# Tuning a minibinder against a Pseudovibrio DUF2147 protein

The target was a DUF2147 domain-containing protein from Pseudovibrio.

Target sequence: MAAATAVCLLSPSLSASQIEGSWLTGDGAIVQIRPCSDGLCGKLVDFPPPAGEVKEKITDRYNEDKSKRNRKVLGINVLWNMAPVDDTTWAGMVYDPKRGLSAKATLELQKNGKLTLTGCKKVVVDICMSEDWVRSASR

Starting binder: MKQKILKYSWEDTEDEIILFAQYSETKSLSVSRNPLPGEDREKIKQDLLDIAETIVGYGLDPFDLAN

Predicted complex (target, then binder):
Amino acid sequence: MAAATAVCLLSPSLSASQIEGSWLTGDGAIVQIRPCSDGLCGKLVDFPPPAGEVKEKITDRYNEDKSKRNRKVLGINVLWNMAPVDDTTWAGMVYDPKRGLSAKATLELQKNGKLTLTGCKKVVVDICMSEDWVRSASR
Amino acid sequence: MKQKILKYSWEDTEDEIILFAQYSETKSLSVSRNPLPGEDREKIKQDLLDIAETIVGYGLDPFDLAN
């Protein structure tokens, strides 16, 4: 049927199949990227805990929203609303639970297979920080 | 804990001066501005490097610096 061939017009390459899966961050965490209601989301599925702490017990204690401080950090979304900008770039939001702060960010899939997260801020000068992620074997 | 810039490079065009600084195997920083006509471009580069070294050296969050 013609509608079935329209699936080719919405191919997986447009639906972000390129960056779905698990990624190892520069800080040793694992972020799992999956489709969600408004683009792509990234779930924090693993991280090295602070010394003396148990990973599964760490709460989102620095969150500026006091009502979220009792939730466990494992399993929260640290990326959301990631929408394609072009074939290799997505833009959306990132959350850093160590600081309790969210910011706009981009993800860019590099030719060498790394995924670069970049966040920027404009003051008197433009400041951008970037971190390279590598695909994790755990999916 | 004290981080240092491992290597850096410049992009110096008519409209923009950008410092690119790598400070770990996976992390980098860029600091840039648009020069006004007649500004001392070497002074701008020195200022950008000072900003980058400060951010990296103290481990500051650029979003916190922008407050």

All structures here were computed rather than measured, so every effect on binding is a prediction.

## Step 1: Ser28 to Asn, Ser32 to Asp

Both serines sat in the binder's third strand, making backbone hydrogen bonds to target Ser130 and Asp126, respectively. The variant was predicted to bind far more weakly and was dropped. Both bonds survived, but Asp32 put a negative charge near target Asp126. Repulsion is a plausible cause, although Asn28 may have contributed.

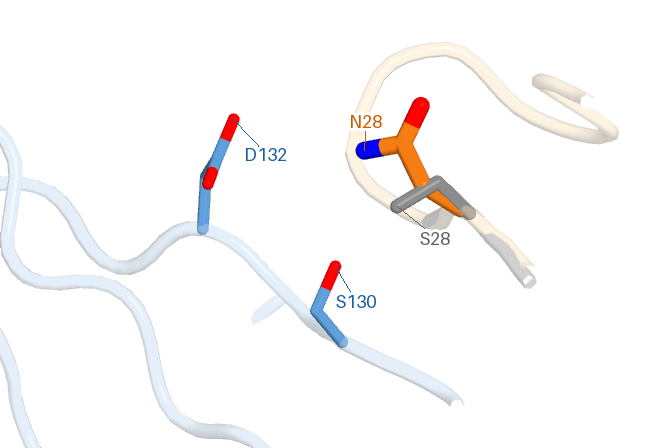
Ser28 to Asn near target Ser130 and Asp132, with the old side chain gray, the new one orange and target residues blue. The close-ups each come from a single predicted structure, whose polar contacts are dashed; the text goes by what most predictions agree on, which may be fewer bonds.

## Step 2: Arg33 to Tyr, Pro62 to Ala

Binder Arg33, in the third strand, rested against target Val125, and Pro62, in a loop, against target Met129. Predicted affinity was essentially unchanged, so the starting design stayed. Tyr33 reached target Val124 as well as Val125, while the small Ala62 only grazed target Gly119 and Met129. A gain may have offset a loss.

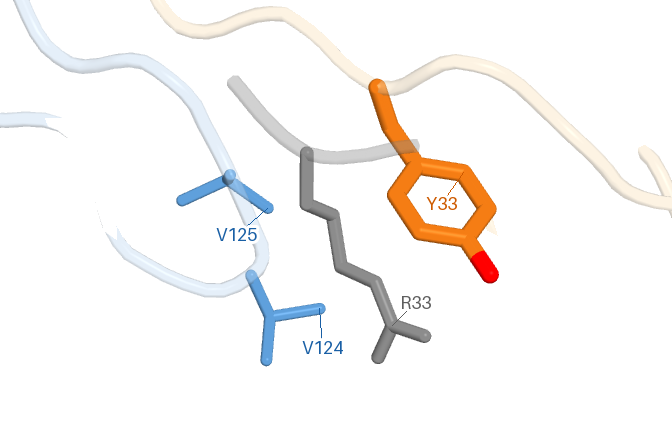
Arg33 to Tyr beside target Val124 and Val125.

## Step 3: Thr26 to Lys, Ser28 to His

The binder's loop residue Thr26 touched target Gly26 and made a backbone hydrogen bond to target Asp132, while Ser28 paired with target Ser130. The variant scored about level and was not kept. Both backbone bonds held. Lys26 lost the glycine contact, whereas His28 leaned on target Ser130 and hydrogen-bonded to Asp132, with no evident net benefit.

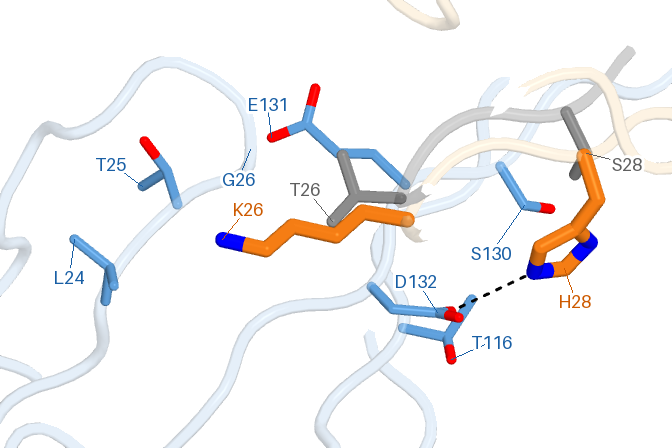
Thr26 to Lys and Ser28 to His, with target residues including Gly26, Ser130 and Asp132.

## Step 4: Ser32 to Tyr, Phe63 to Tyr

Binder Ser32 paired with target Asp126, and Phe63, in a loop, lay against target Ala103 and Gly119. These swaps were predicted to diminish binding greatly and were discarded. The complex could not be modeled reliably, so contacts offer no explanation. Extra bulk at 32 or a buried hydroxyl at 63 are only guesses.

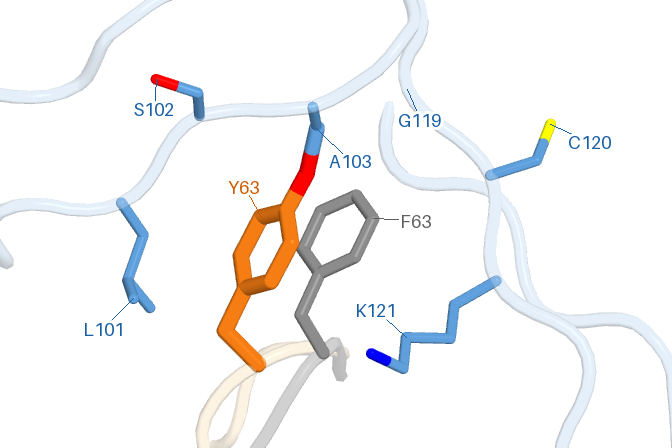
Phe63 to Tyr, with target residues including Leu101, Ala103 and Gly119.

## Step 5: Val31 to Lys, Ser32 to Ile

In the binder's third strand, Val31 touched target Val125, next to the backbone bond between Ser32 and target Asp126. The result was a much poorer predicted binder and was rejected. Again, no trustworthy binding arrangement emerged. A charged lysine would probably suit a valine partner badly, but Ile32 could also have been responsible.

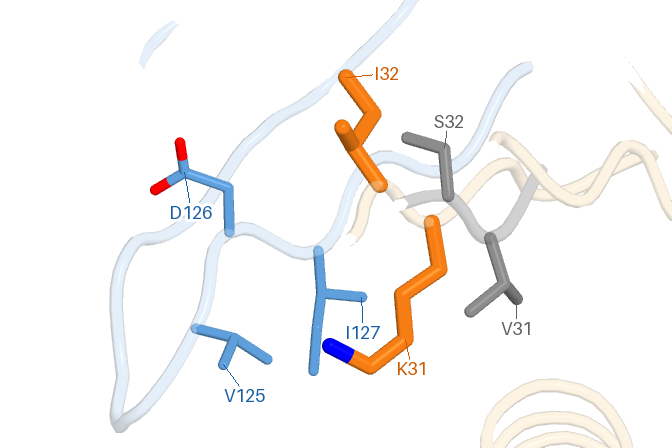
Val31 to Lys and Ser32 to Ile near target Val125, Asp126 and Ile127.

## Step 6: Thr26 to His, Ile51 to Leu

Binder Thr26 contacted target Gly26 and Asp132, and Ile51, in the helix, met target Val125. The variant was inferior by the score and was set aside. Both new residues kept those partners, but binder Val31 shifted from target Val125 to Ile127, and binder Arg33 also lost Val125. Leucine's different branching may have disturbed this nonpolar cluster, though His26 cannot be excluded.

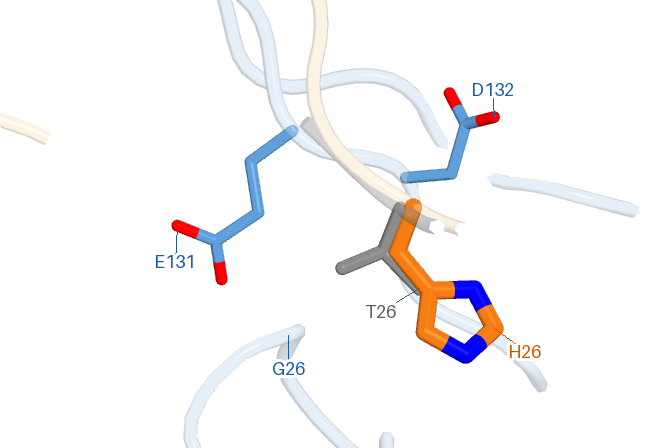
Thr26 to His beside target Gly26, Glu131 and Asp132.

## Step 7: Ser30 to Glu, Asp61 to Ser

Binder Ser30 made a backbone hydrogen bond to target Cys128, and the loop residue Asp61 formed a salt bridge with target Arg99. Predicted binding hardly moved, and the starting design remained. Glu30 kept the backbone bond. Ser61 only brushed target Arg99 and Met129, but the backbone of binder Gly59 now bonded to Arg99, perhaps making up for the lost bridge.

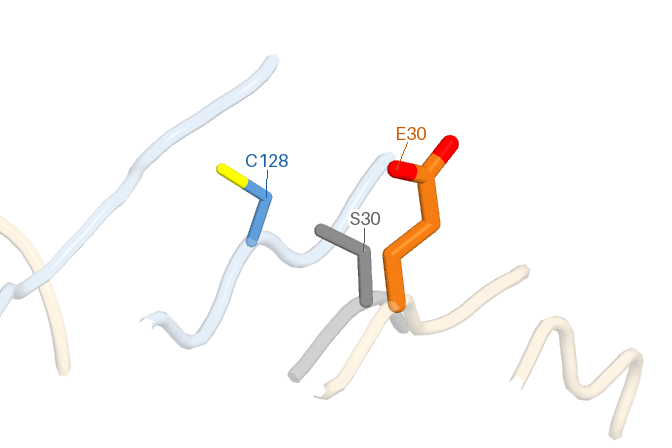
Ser30 to Glu beside target Cys128.

## Step 8: Tyr23 to Lys, Phe63 to Ile

In the binder's loops, Tyr23 touched target Met129, and Phe63 touched target Ala103 and Gly119. Predicted affinity was about the same, so neither swap was retained. Lys23 still reached target Met129, and Ile63 settled against target Val94, Asp96, Arg99, Leu101, Ser102 and Ala103. This patch apparently accepted a nonpolar side chain without a ring.

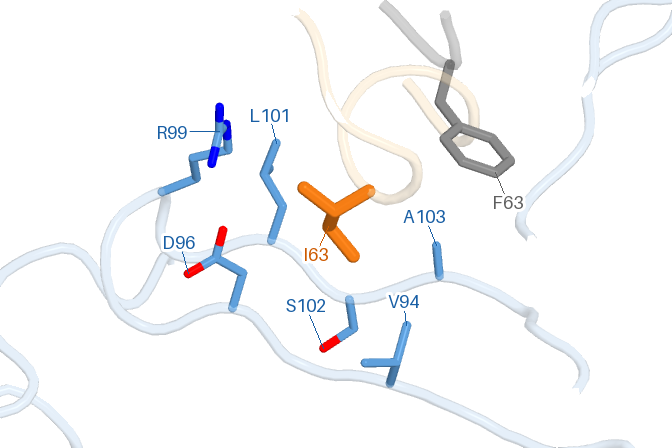
Phe63 to Ile near target Val94, Arg99, Leu101 and Ala103, with the old binder overlaid on the new pose.

## Step 9: Glu25 to Asp, Asp61 to Ser

The binder's loop residue Glu25 had no lasting target contact, while Asp61 bridged to target Arg99. The pair was predicted to boost binding, and this became the best design so far.

Asp25 also made no lasting contact, and Ser61 hydrogen-bonded to target Arg99. Binder Ile55 gained target Met129, and binder Phe63 gained target Leu101. A small neutral residue may have let the loop settle better. However, Ser61 had brought no net gain alongside Glu30 in step 7, so it cannot take sole credit.

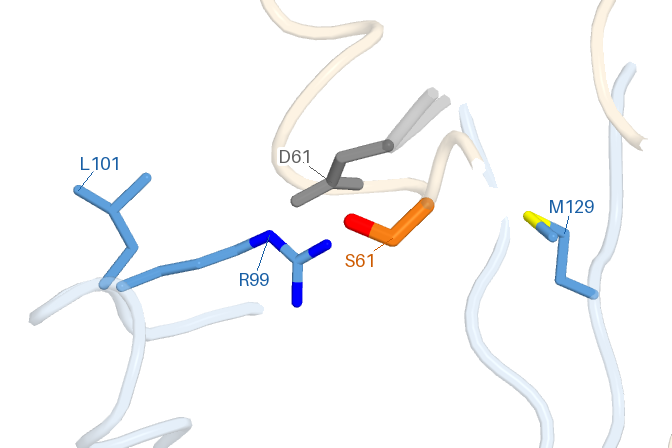
Asp61 to Ser near target Arg99, Leu101 and Met129.

## Step 10: Leu29 to Phe, Leu60 to Phe

Binder Leu29, in the third strand, pressed on target Met129, which the loop residue Leu60 only skimmed. Predicted affinity was far lower, and both swaps were abandoned. Each ring kept a similar contact, but binder Val31 moved from target Val125 to Ile127, and binder Phe63 lost target Leu101. The added bulk may have nudged neighboring residues out of place.

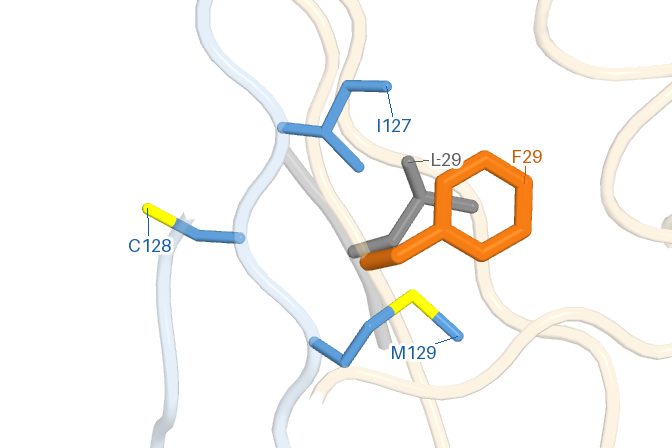
Leu29 to Phe beside target Ile127, Cys128 and Met129.

## Step 11: Lys27 to Arg, Leu29 to Phe

Binder Lys27, in the third strand, formed a salt bridge with target Asp27 and lay against target Glu131, while Leu29 met target Met129. This variant was predicted to bind much more weakly than the best design so far and was dropped.

Arg27 bridged to both acidic residues, and Phe29 still touched target Met129. Yet the shifts at binder Val31 and Phe63 recurred, and binder Ser61 lost its bond to target Arg99. As the swap shared with step 10, Phe29 was the likelier cause, though it was never tested alone.

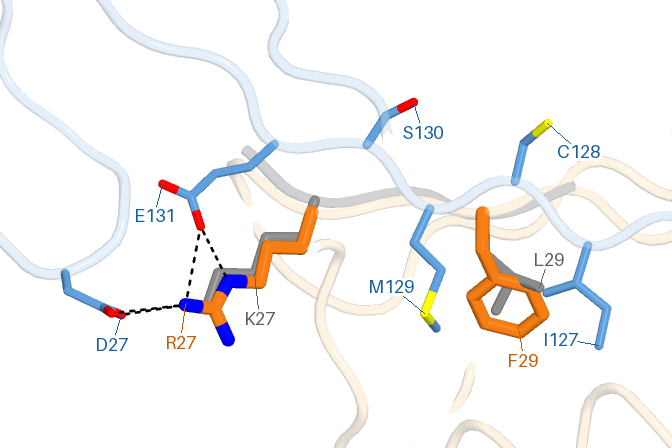
Lys27 to Arg and Leu29 to Phe, with target residues including Asp27, Met129 and Glu131.

## Step 12: Pro62 to Ile, Ala66 to Pro

In the binder's closing loop, Pro62 touched target Met129, and Ala66 grazed target Lys121. The variant was predicted to bind more tightly and took over as the best design so far.

Ile62 lay across target Gly119, Cys120, Lys121 and Met129, and its backbone hydrogen-bonded to Lys121. Isoleucine offers more nonpolar surface than proline and frees the backbone from a ring, which could explain the closer fit. Pro66 only brushed target Lys121 and Val123, but it may have helped by stiffening the tail.

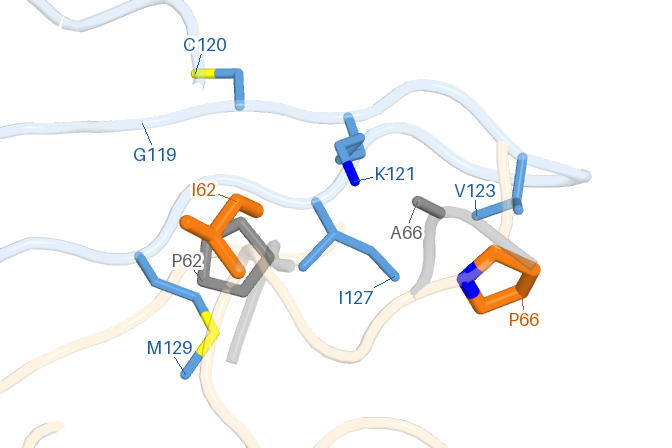
Pro62 to Ile and Ala66 to Pro, with target residues including Gly119, Cys120, Lys121 and Met129.

## Step 13: Ile62 to Phe, Pro66 to Phe

Binder Ile62 spanned target Gly119 to Lys121 and Met129, while Pro66 lightly touched target Lys121 and Val123. This was a poorer predicted binder, so Ile62 and Pro66 stayed. Phe62 turned toward target Val94 and Ala103 and lost the backbone bond to Lys121. Phe66 moved onto target Gly119 to Lys121, and binder Leu65 lost target Ile127. The rings seem to have forced a less favorable loop arrangement.

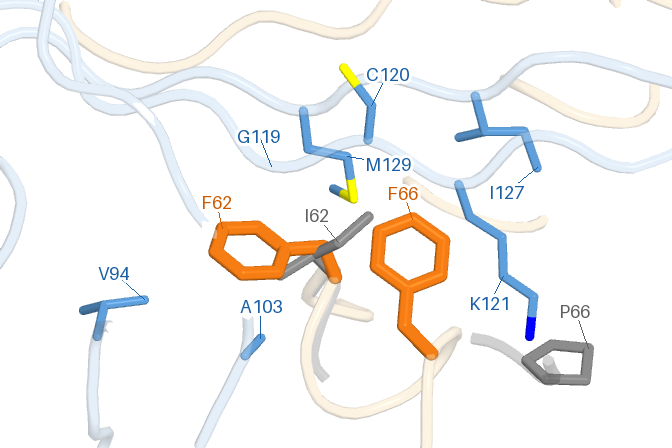
Ile62 to Phe and Pro66 to Phe, with target residues including Val94, Ala103, Gly119 and Lys121.

## Step 14: Thr26 to Lys, Ser28 to Arg

Binder Thr26 touched target Gly26 and paired with Asp132, and Ser28 paired with target Ser130. Predicted affinity was lower, and the swaps were not adopted. Both backbone bonds remained, and Arg28 gained a salt bridge to target Asp132. However, Lys26 lost target Gly26, and binder Ile62 lost its bond to target Lys121. Lys26 had been tolerated with His28 in step 3, which tentatively implicates Arg28, though the rest of the binder had since changed.

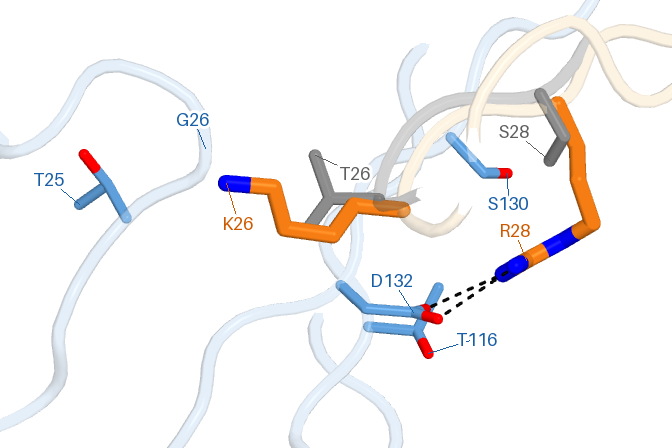
Thr26 to Lys and Ser28 to Arg, with target residues including Gly26, Ser130 and Asp132.

## Step 15: Val31 to Lys, Pro66 to Val

Binder Val31 sat against target Val125, and Pro66 skimmed target Lys121 and Val123. The variant was far inferior by the score and was discarded. Val66 touched target Lys121, while Lys31 lay against target Ile127. In the binder's helix, Leu48 and Ile51 lost target Val125, and Ile55 lost target Ile127. The charged lysine probably broke up this nonpolar cluster, which would also fit step 5.

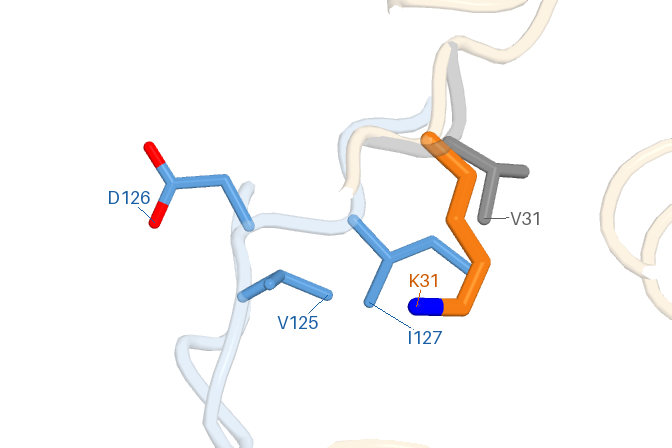
Val31 to Lys beside target Val125, Asp126 and Ile127.

## Step 16: Ser30 to Leu, Leu48 to Ile

Binder Ser30 paired with target Cys128, and Leu48, in the helix, touched target Val125. Predicted binding was about equal, and the best design so far stayed. Leu30 preserved the backbone bond, as Glu30 had, suggesting that this side chain mattered little. Ile48 made no lasting target contact, but binder Val31 held target Val125 and added Ile127, perhaps compensating.

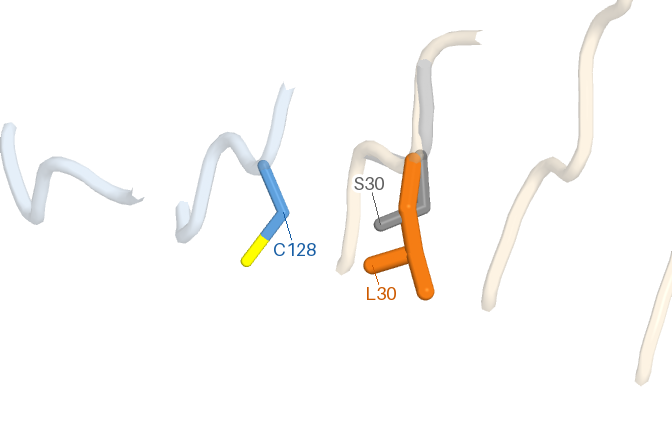
Ser30 to Leu beside target Cys128.

## The final design

The overall best came from step 12 and carried Glu25 to Asp, Asp61 to Ser, Pro62 to Ile and Ala66 to Pro. It was predicted to bind far more tightly than the starting design, with a confidently modeled interface.

Final binder: MKQKILKYSWEDTEDEIILFAQYSDTKSLSVSRNPLPGEDREKIKQDLLDIAETIVGYGLSIFDLPN

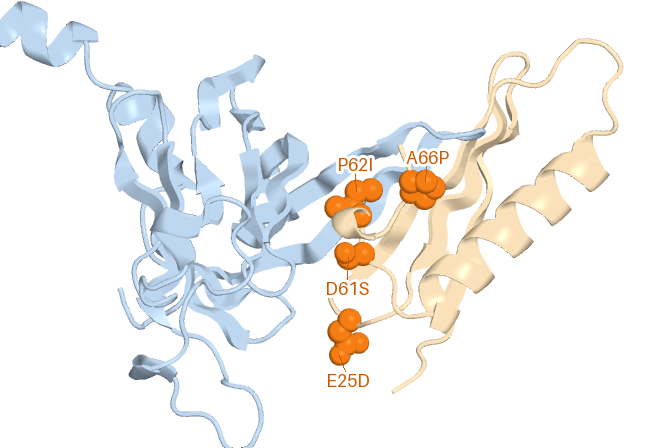
The whole final complex, with the target pale blue, the binder pale orange and the side chains that differ from the start as orange spheres.

## What this target wants from a binder

The predictions favor a binder that pairs its backbone at positions 26, 28, 30 and 32 with target Asp132, Ser130, Cys128 and Asp126. Position 30 accepted varied side chains. Serine is the safest choice at 32, since every replacement fared much worse, though always alongside another swap. A positive residue at 27 suits target Asp27 and Glu131.

They also favor moderately sized nonpolar side chains over target Val125, Ile127 and Met129, chiefly binder Leu29, Val31, Ile51 and Ile55, with Leu48 seemingly less critical. In the closing loop, they favor a small polar residue at 61 near target Arg99, isoleucine at 62 against target Gly119 to Lys121, and a nonpolar residue at 63 over target Val94, Leu101 and Ala103. Asp25 and Pro66 came with the gains, but their own roles remain unresolved.

The modeled results argue against phenylalanine at 29, lysine at 31, added negative charge near target Asp126, and rings at both 62 and 66. Extra salt bridges did not rescue designs that lost packing or backbone bonds elsewhere.